# Side-chain swaps in a minibinder against Bridging integrator 3

Target, Bridging integrator 3: MSWIPFKIGQPKKQIVPKTVERDFEREYGKLQQLEEQTKRLQKDMKKSTDADLAMSKSAVKISLDLLSNPLCEQDQDFLNMVTALDMAMKRMDAFNQEKVNQIQKTVIEPLKRFGSVFPSLNMAVKRREQALQDYRRLQAKVEKYEEKEKTGPVLAKLHQGPILRPEKSCDLCRKTSRPRTSSSWMRCHGSTAAALTTSSPALSP

Starting minibinder: MRERRRERREELREYRSIVEEFEDAYGPLVSFYKKNGIDDERLRRKLSKVRRIISPQRFFSYLLFFLSQ

Predicted starting complex, target first:
Amino acid sequence: MSWIPFKIGQPKKQIVPKTVERDFEREYGKLQQLEEQTKRLQKDMKKSTDADLAMSKSAVKISLDLLSNPLCEQDQDFLNMVTALDMAMKRMDAFNQEKVNQIQKTVIEPLKRFGSVFPSLNMAVKRREQALQDYRRLQAKVEKYEEKEKTGPVLAKLHQGPILRPEKSCDLCRKTSRPRTSSSWMRCHGSTAAALTTSSPALSP
Amino acid sequence: MRERRRERREELREYRSIVEEFEDAYGPLVSFYKKNGIDDERLRRKLSKVRRIISPQRFFSYLLFFLSQ
Repeated sequence: MSWIPFKIGQPKKQIVPKTVERDFEREYGKLQQLEEQTKRLQKDMKKSTDADLAMSKSAVKISLDLLSNPLCEQDQDFLNMVTALDMAMKRMDAFNQEKVNQIQKTVIEPLKRFGSVFPSLNMAVKRREQALQDYRRLQAKVEKYEEKEKTGPVLAKLHQGPILRPEKSCDLCRKTSRPRTSSSWMRCHGSTAAALTTSSPALSP
Repeated sequence: MRERRRERREELREYRSIVEEFEDAYGPLVSFYKKNGIDDERLRRKLSKVRRIISPQRFFSYLLFFLSQ
């Protein structure tokens, strides 16, 4: 009745088993990658749309500069050709502004909304980590008390009597034999530690 | 869904119309520049820059984006 007697059904080591913790950390790592990729995409989309607008605005500035050329005052055909270019550049700038507006509404804003979930997820993970840390701290205190109570009576008993003990006794004994396994797996004996086994061993055993 | 495809086709037609209007203006300007021996490096650079902005490659990029929506 060694290890089990204290706390049948106790959450043994932690609220969350080790394998579940590793799975959680893996999935959270994927979410962190997704957050970073989402931020990069937002930044890159904004850069791209800003550059497209700057280029079309530059084209309008060029046609305006051409309209100020002295040839426009000297040659009606040149003025007419530059005027037609200016109209085309203004149409292109308006078209680009509308396309950038559509990209803002249909791509960038949804991407921002998607990215806005990450702060609350990150906060929830942080709270989970704090709670696990607090639990582990409390569990360690409980384990120290339990070990102190076990050790105290045992040490007092050893001081009162001959030191030696059955060979292979008890807890130790274990080692021999028993395989504890399907059916006989225990053993033991082990250990000695051995023998040990337990725990699963841990029992120890 | 049909409405979005119709809007995309209309947008592509509008872009083609803008490119055609640009080509109708750009070609005569280049011909005027060459025919009259205009030695204006700034004018030449400005016209070349505008041509790059209206390039078929930018049209294709807009087409691919709108078809993917």

All structures and outcomes were computed by a predictive model, with nothing measured in the laboratory.

## 1. Pro28 to Lys, Asp40 to Met, Val50 to Phe

Binder Pro28 rested on target Met81, Asp40 grazed target Asn69, and Val50 sat against target Ala59, Ile62 and Met89. In this mutant, the predicted hold on the target was far weaker, and the starting sequence remained the working design. No reliable pose emerged. Phenylalanine may have been too bulky for the valine's site, although that swap was not isolated.

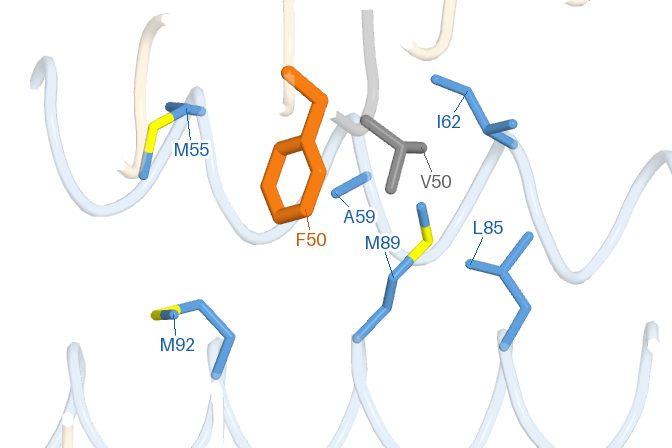
Val50 to Phe (old side chain gray, new orange), with target Met55, Ala59, Ile62, Leu85, Met89 and Met92 in blue. Here and below, any dashes link polar atoms that lie close in one sampled model; the discussion ignores those that don't recur across predictions.

## 2. Leu29 to Ile, Phe32 to Ser

Binder Leu29 contacted target Phe78, Met81, Val82 and Leu85, while Phe32 covered target Asp75, Phe78 and Met81. The mutant was predicted to bind far less strongly and was discarded. Its placement was uncertain, but a small, polar serine plausibly left this largely hydrophobic patch uncovered.

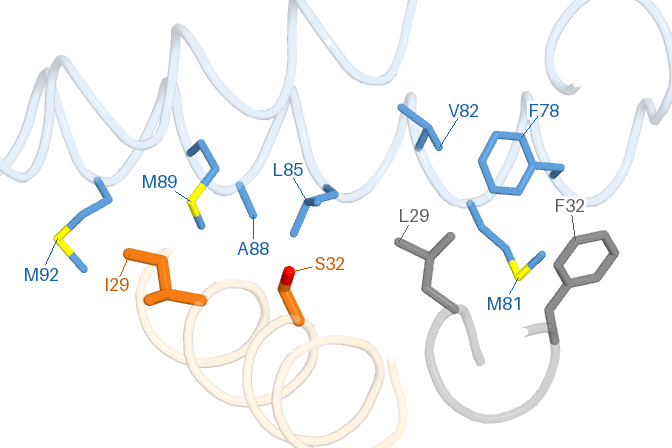
Leu29 to Ile and Phe32 to Ser, overlaid on the earlier pose near target Phe78, Met81, Val82 and Leu85.

## 3. Glu11 to Arg, Tyr15 to Phe, Phe66 to Lys

Binder Glu11 touched target Phe95, formed a salt bridge with target Lys99 and hydrogen-bonded to target Gln102. Binder Tyr15 lay against target Met92 and Phe95, and Phe66 against target Lys99. Compared with the working design, predicted binding was about equivalent, and the swaps were not kept. Phe15 retained the tyrosine's contacts, Arg11 only brushed the target, and Lys66 found no stable partner. The salt bridge and the tyrosine hydroxyl therefore seemed dispensable.

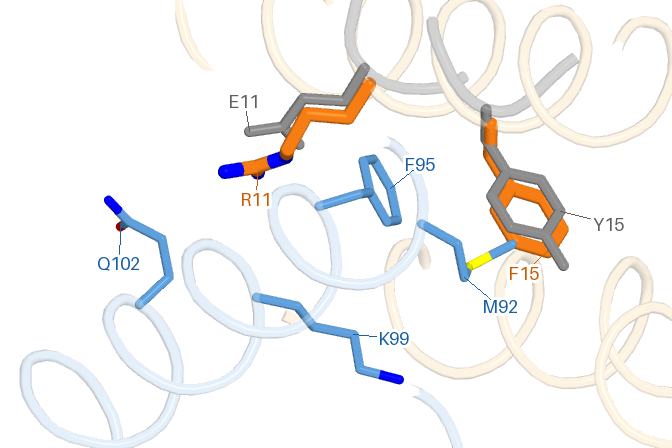
Glu11 to Arg and Tyr15 to Phe beside target Met92, Phe95, Lys99 and Gln102.

## 4. Tyr15 to Trp, Leu43 to Phe

Binder Tyr15 met target Met92 and Phe95, and Leu43, on the second helix, met target Leu66. With these swaps, the modelled hold was far weaker, and both were dropped. No dependable complex was obtained. Both side chains grew, so either could have crowded the interface.

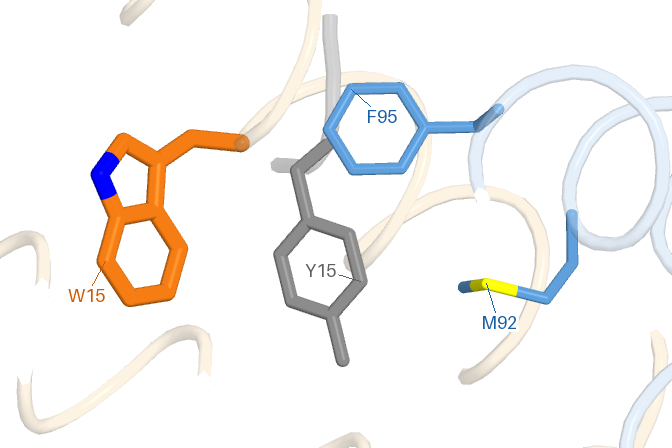
Tyr15 to Trp, overlaid on the earlier pose near target Met92 and Phe95.

## 5. Lys46 to Gln, Val50 to Arg

Binder Lys46 touched target Ile62 and paired with the charge of target Asp65, while Val50 faced target Ala59, Ile62 and Met89. The mutant was expected to bind far less strongly and was rejected. It could not be placed reliably. Burying arginine's charge among nonpolar residues was one likely cost.

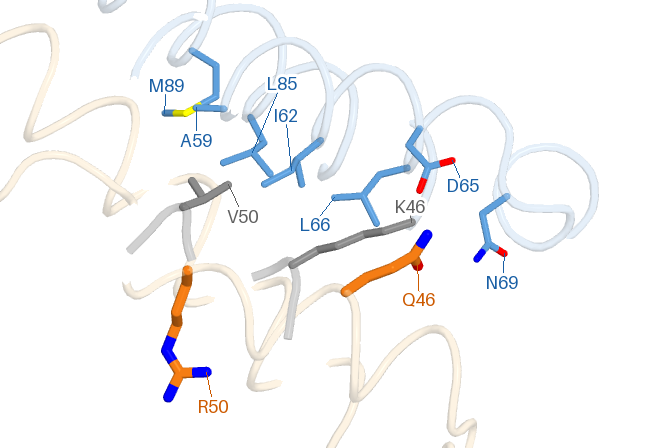
Lys46 to Gln and Val50 to Arg, overlaid on the earlier pose near target Ala59, Ile62, Asp65 and Met89.

## 6. Glu14 to Phe, Leu29 to Arg, Asp40 to Tyr

Binder Glu14 leaned on target Phe95, Leu29 occupied the patch around target Val82, and the loop residue Asp40 skimmed target Asn69. Against the working design, predicted binding was weaker, and nothing was carried forward. The binder adopted a different pose in which none of the new residues made steady target contact. A charge facing the hydrophobic patch may have displaced it.

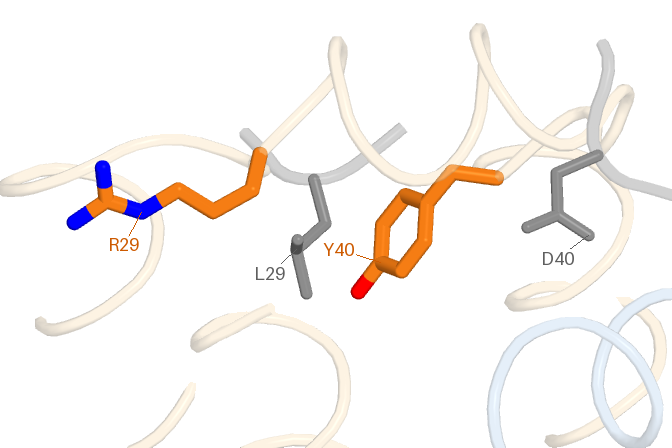
Leu29 to Arg and Asp40 to Tyr, with the old binder overlaid on the new pose and no target residue near enough to draw.

## 7. Glu14 to Tyr, Leu29 to Arg

Binder Glu14 contacted target Phe95, and Leu29 contacted target Phe78, Met81, Val82 and Leu85. In this mutant, the computed hold was far weaker, and the working design stood. The pose was unresolved. Both Arg29 mutants had now fared worse, suggesting a need for a nonpolar residue there, though both also replaced Glu14.

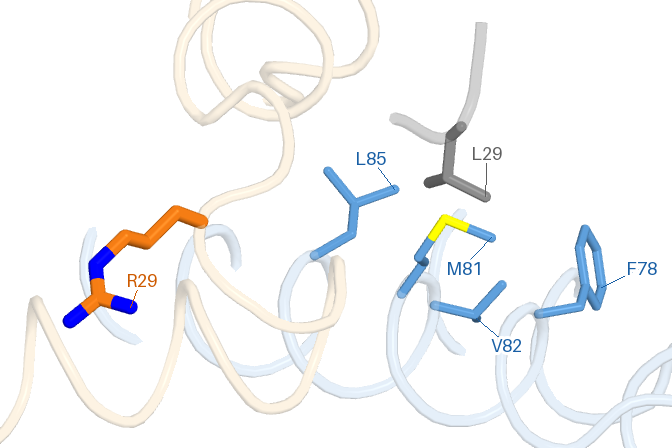
Leu29 to Arg, overlaid on the earlier pose near target Phe78, Met81, Val82 and Leu85.

## 8. Leu29 to Ile, Leu43 to Ile, Arg58 to Lys

Binder Leu29 sat in the same patch, Leu43 touched target Leu66, and Arg58 formed a salt bridge with target Asp52. The mutant was predicted to bind about as strongly and was not adopted. Ile29 lost only target Phe78, Ile43 still reached target Leu66, and Lys58 preserved the bridge while lying near the like-charged target Lys99. This tolerance of Ile29 pointed to Ser32 as the likelier problem in mutant 2.

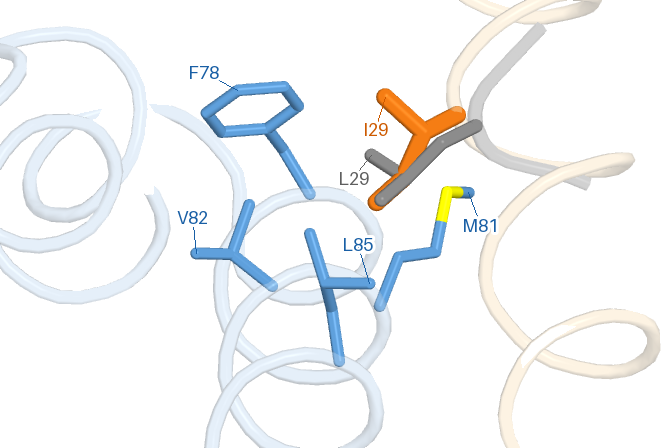
Leu29 to Ile beside target Phe78, Met81, Val82 and Leu85.

## 9. Arg9 to Lys, Lys46 to Asp

Binder Arg9 had no lasting target contact, whereas Lys46 touched target Ile62 and bridged to target Asp65. Relative to the working design, predicted binding was stronger, and both swaps were carried forward.

Lys9 remained outside the interface. Asp46 lay against target Ile62 and Leu66, close to the like charge of target Asp65. Binder Arg42 took over the salt bridge to that aspartate, Asp40 gained a hydrogen bond to target Asn69, and Leu43 shifted from target Leu66 to target Phe78. The shorter side chain at position 46 may have allowed a rearrangement that outweighed the repulsion, although neither swap was tested alone.

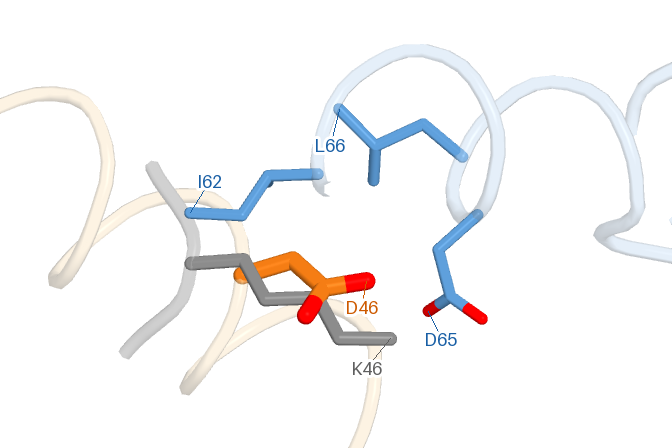
Lys46 to Asp beside target Ile62, Asp65 and Leu66.

## 10. Glu11 to Asp, Phe32 to Ile, Gln69 to Ala

Binder Glu11 now only grazed target Phe95 and Gln102. Binder Phe32 covered target Asp75, Phe78 and Met81, and the terminal Gln69 touched target Pro205. In this mutant, the predicted hold was far weaker than in the new working design, which was retained. No credible pose was found. Isoleucine perhaps lacked the reach and flat face of the aromatic ring.

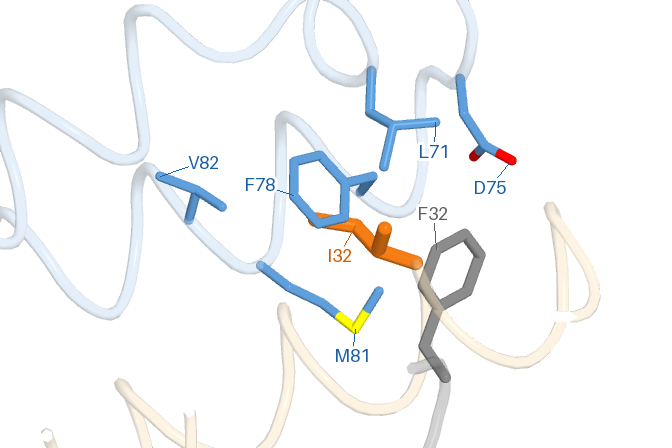
Phe32 to Ile, overlaid on the earlier pose near target Leu71, Asp75, Phe78 and Met81.

## 11. Glu11 to Val, Tyr15 to Glu, Asp46 to Glu

Binder Glu11 lightly touched target Phe95 and Gln102, Tyr15 met target Met92 and Phe95, and Asp46 met target Ile62 and Leu66. The mutant was expected to bind far less strongly and was set aside. Its placement was unreliable. Glu15 may have put charge against a nonpolar surface, or the longer Glu46 may have worsened repulsion from target Asp65.

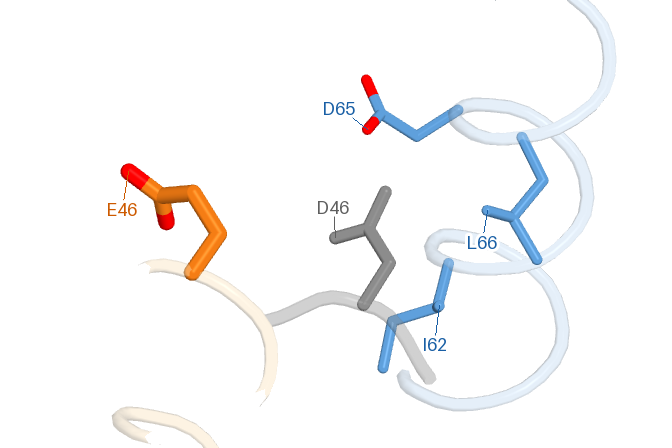
Asp46 to Glu, overlaid on the earlier pose near target Ile62, Asp65 and Leu66.

## 12. Phe32 to Met, Asp46 to Glu, Gln69 to Ser

Binder Phe32 contacted target Asp75, Phe78 and Met81, Asp46 contacted target Ile62 and Leu66, and Gln69 reached target Pro205. Versus the working design, modelled binding was far weaker, and no swap was kept. The model settled on no pose. Every replacement of Phe32 had accompanied a large loss, suggesting that the ring mattered, but so had Glu46 and both replacements of Gln69.

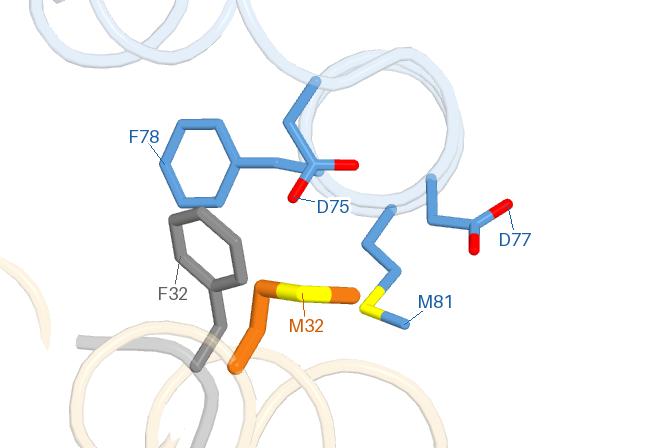
Phe32 to Met beside target Asp75, Asp77, Phe78 and Met81.

## 13. Ile18 to Glu, Leu29 to Met, Arg42 to Thr

Binder Ile18 nestled among target Arg91, Met92 and Phe95, Leu29 touched target Phe78, Met81 and Val82, and Arg42 paired with target Asp65. With these swaps, the computed hold was far weaker, and all were discarded. No trustworthy contacts were available. Charging a hydrophobic position and removing the salt bridge were both plausible causes, leaving the effect of Met29 unknown.

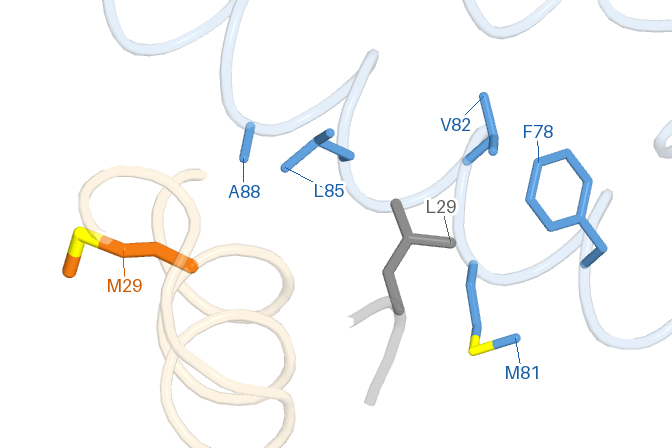
Leu29 to Met, overlaid on the earlier pose near target Phe78, Met81, Val82 and Leu85.

## 14. Tyr15 to Phe, Phe22 to Ile, Leu43 to Ile

Binder Tyr15 lay against target Met92 and Phe95, Phe22 against target Leu85 and Met89, and Leu43 against target Phe78. The mutant was predicted to bind more strongly and became the working design.

Phe15 kept only target Phe95, Ile22 fitted against target Ala88, Met89 and Met92, and Ile43 spanned target Leu66, Asn69 and Phe78. Binder Asp46 gained contact with target Asp65, while binder Ile54 and Tyr62 lost their target contacts. The smaller Ile22 may have let the helices seat more closely. Phe15 and Ile43 had each appeared in neutral mutants, which implicated Ile22 without isolating it.

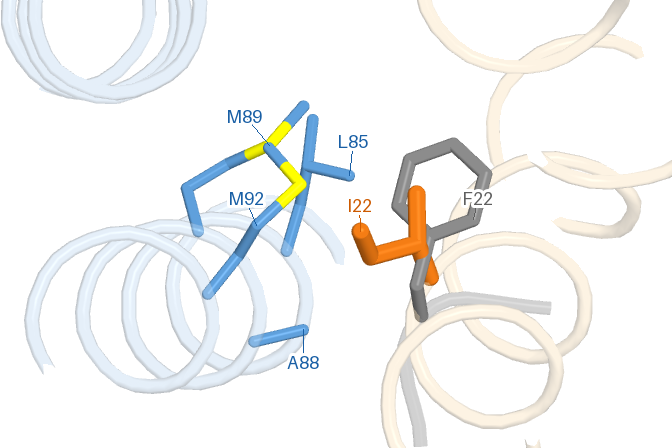
Phe22 to Ile beside target Leu85, Ala88, Met89 and Met92.

## 15. Pro28 to Phe, Asp40 to Leu, Ile43 to Gln

Binder Pro28 scarcely reached target Met81, Asp40 hydrogen-bonded to target Asn69, and Ile43 contacted target Leu66, Asn69 and Phe78. Compared with the working design, predicted binding was far weaker, and the swaps were rejected. The pose was undetermined. Leu40 could not supply a side-chain hydrogen bond, and polar Gln43 probably suited its mostly nonpolar site poorly.

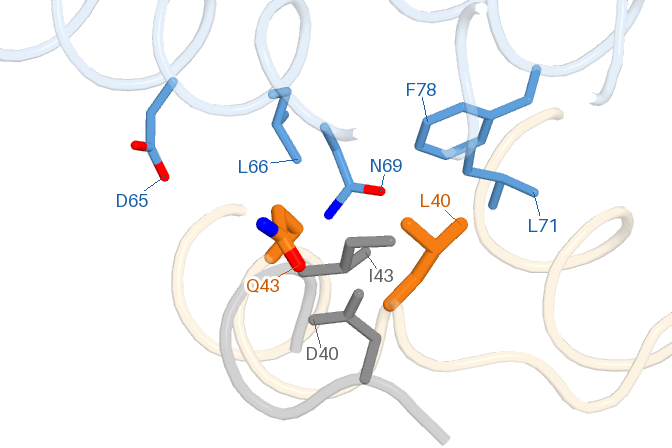
Ile43 to Gln and Asp40 to Leu, overlaid on the earlier pose near target Leu66, Asn69, Leu71 and Phe78.

## Final design and target preferences

Mutant 14 was the best design, with a confidently modelled interface and far stronger predicted binding than the start. It carried Arg9 to Lys, Tyr15 to Phe, Phe22 to Ile, Leu43 to Ile and Lys46 to Asp.

Final minibinder: MRERRRERKEELREFRSIVEEIEDAYGPLVSFYKKNGIDDERIRRDLSKVRRIISPQRFFSYLLFFLSQ

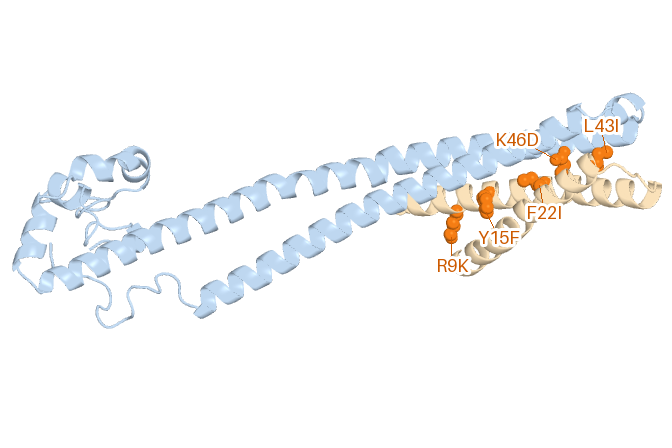
The final complex, with the target pale blue, the binder pale orange and side chains that differ from the start as orange spheres.

The predictions favored a hydrophobic stripe on the binder's first helix, made of Phe15, Ile18, Ile22, Ala25, Leu29 and Phe32, running along the target from Phe78 to Phe95. Position 15 accepted Phe or Tyr, position 29 accepted Leu or Ile, and position 32 appeared to need its ring. On the second helix, branched aliphatic residues at 43, 50 and 53 met further nonpolar surface, and a short Asp was favored at 46. Polar contacts bordered this core: binder Ser17 and Glu21 with target Arg91, binder Asp40 with target Asn69, and binder Arg42 with target Asp65.

Because swaps always came in groups, the rules for single positions remained inferences. Within that limit, the predictions disfavored charge at binder positions 15, 18, 29 and 50, larger aromatic side chains at 15, 43 and 50, a polar residue at 43, glutamate at 46, and replacement of Phe32 or Asp40.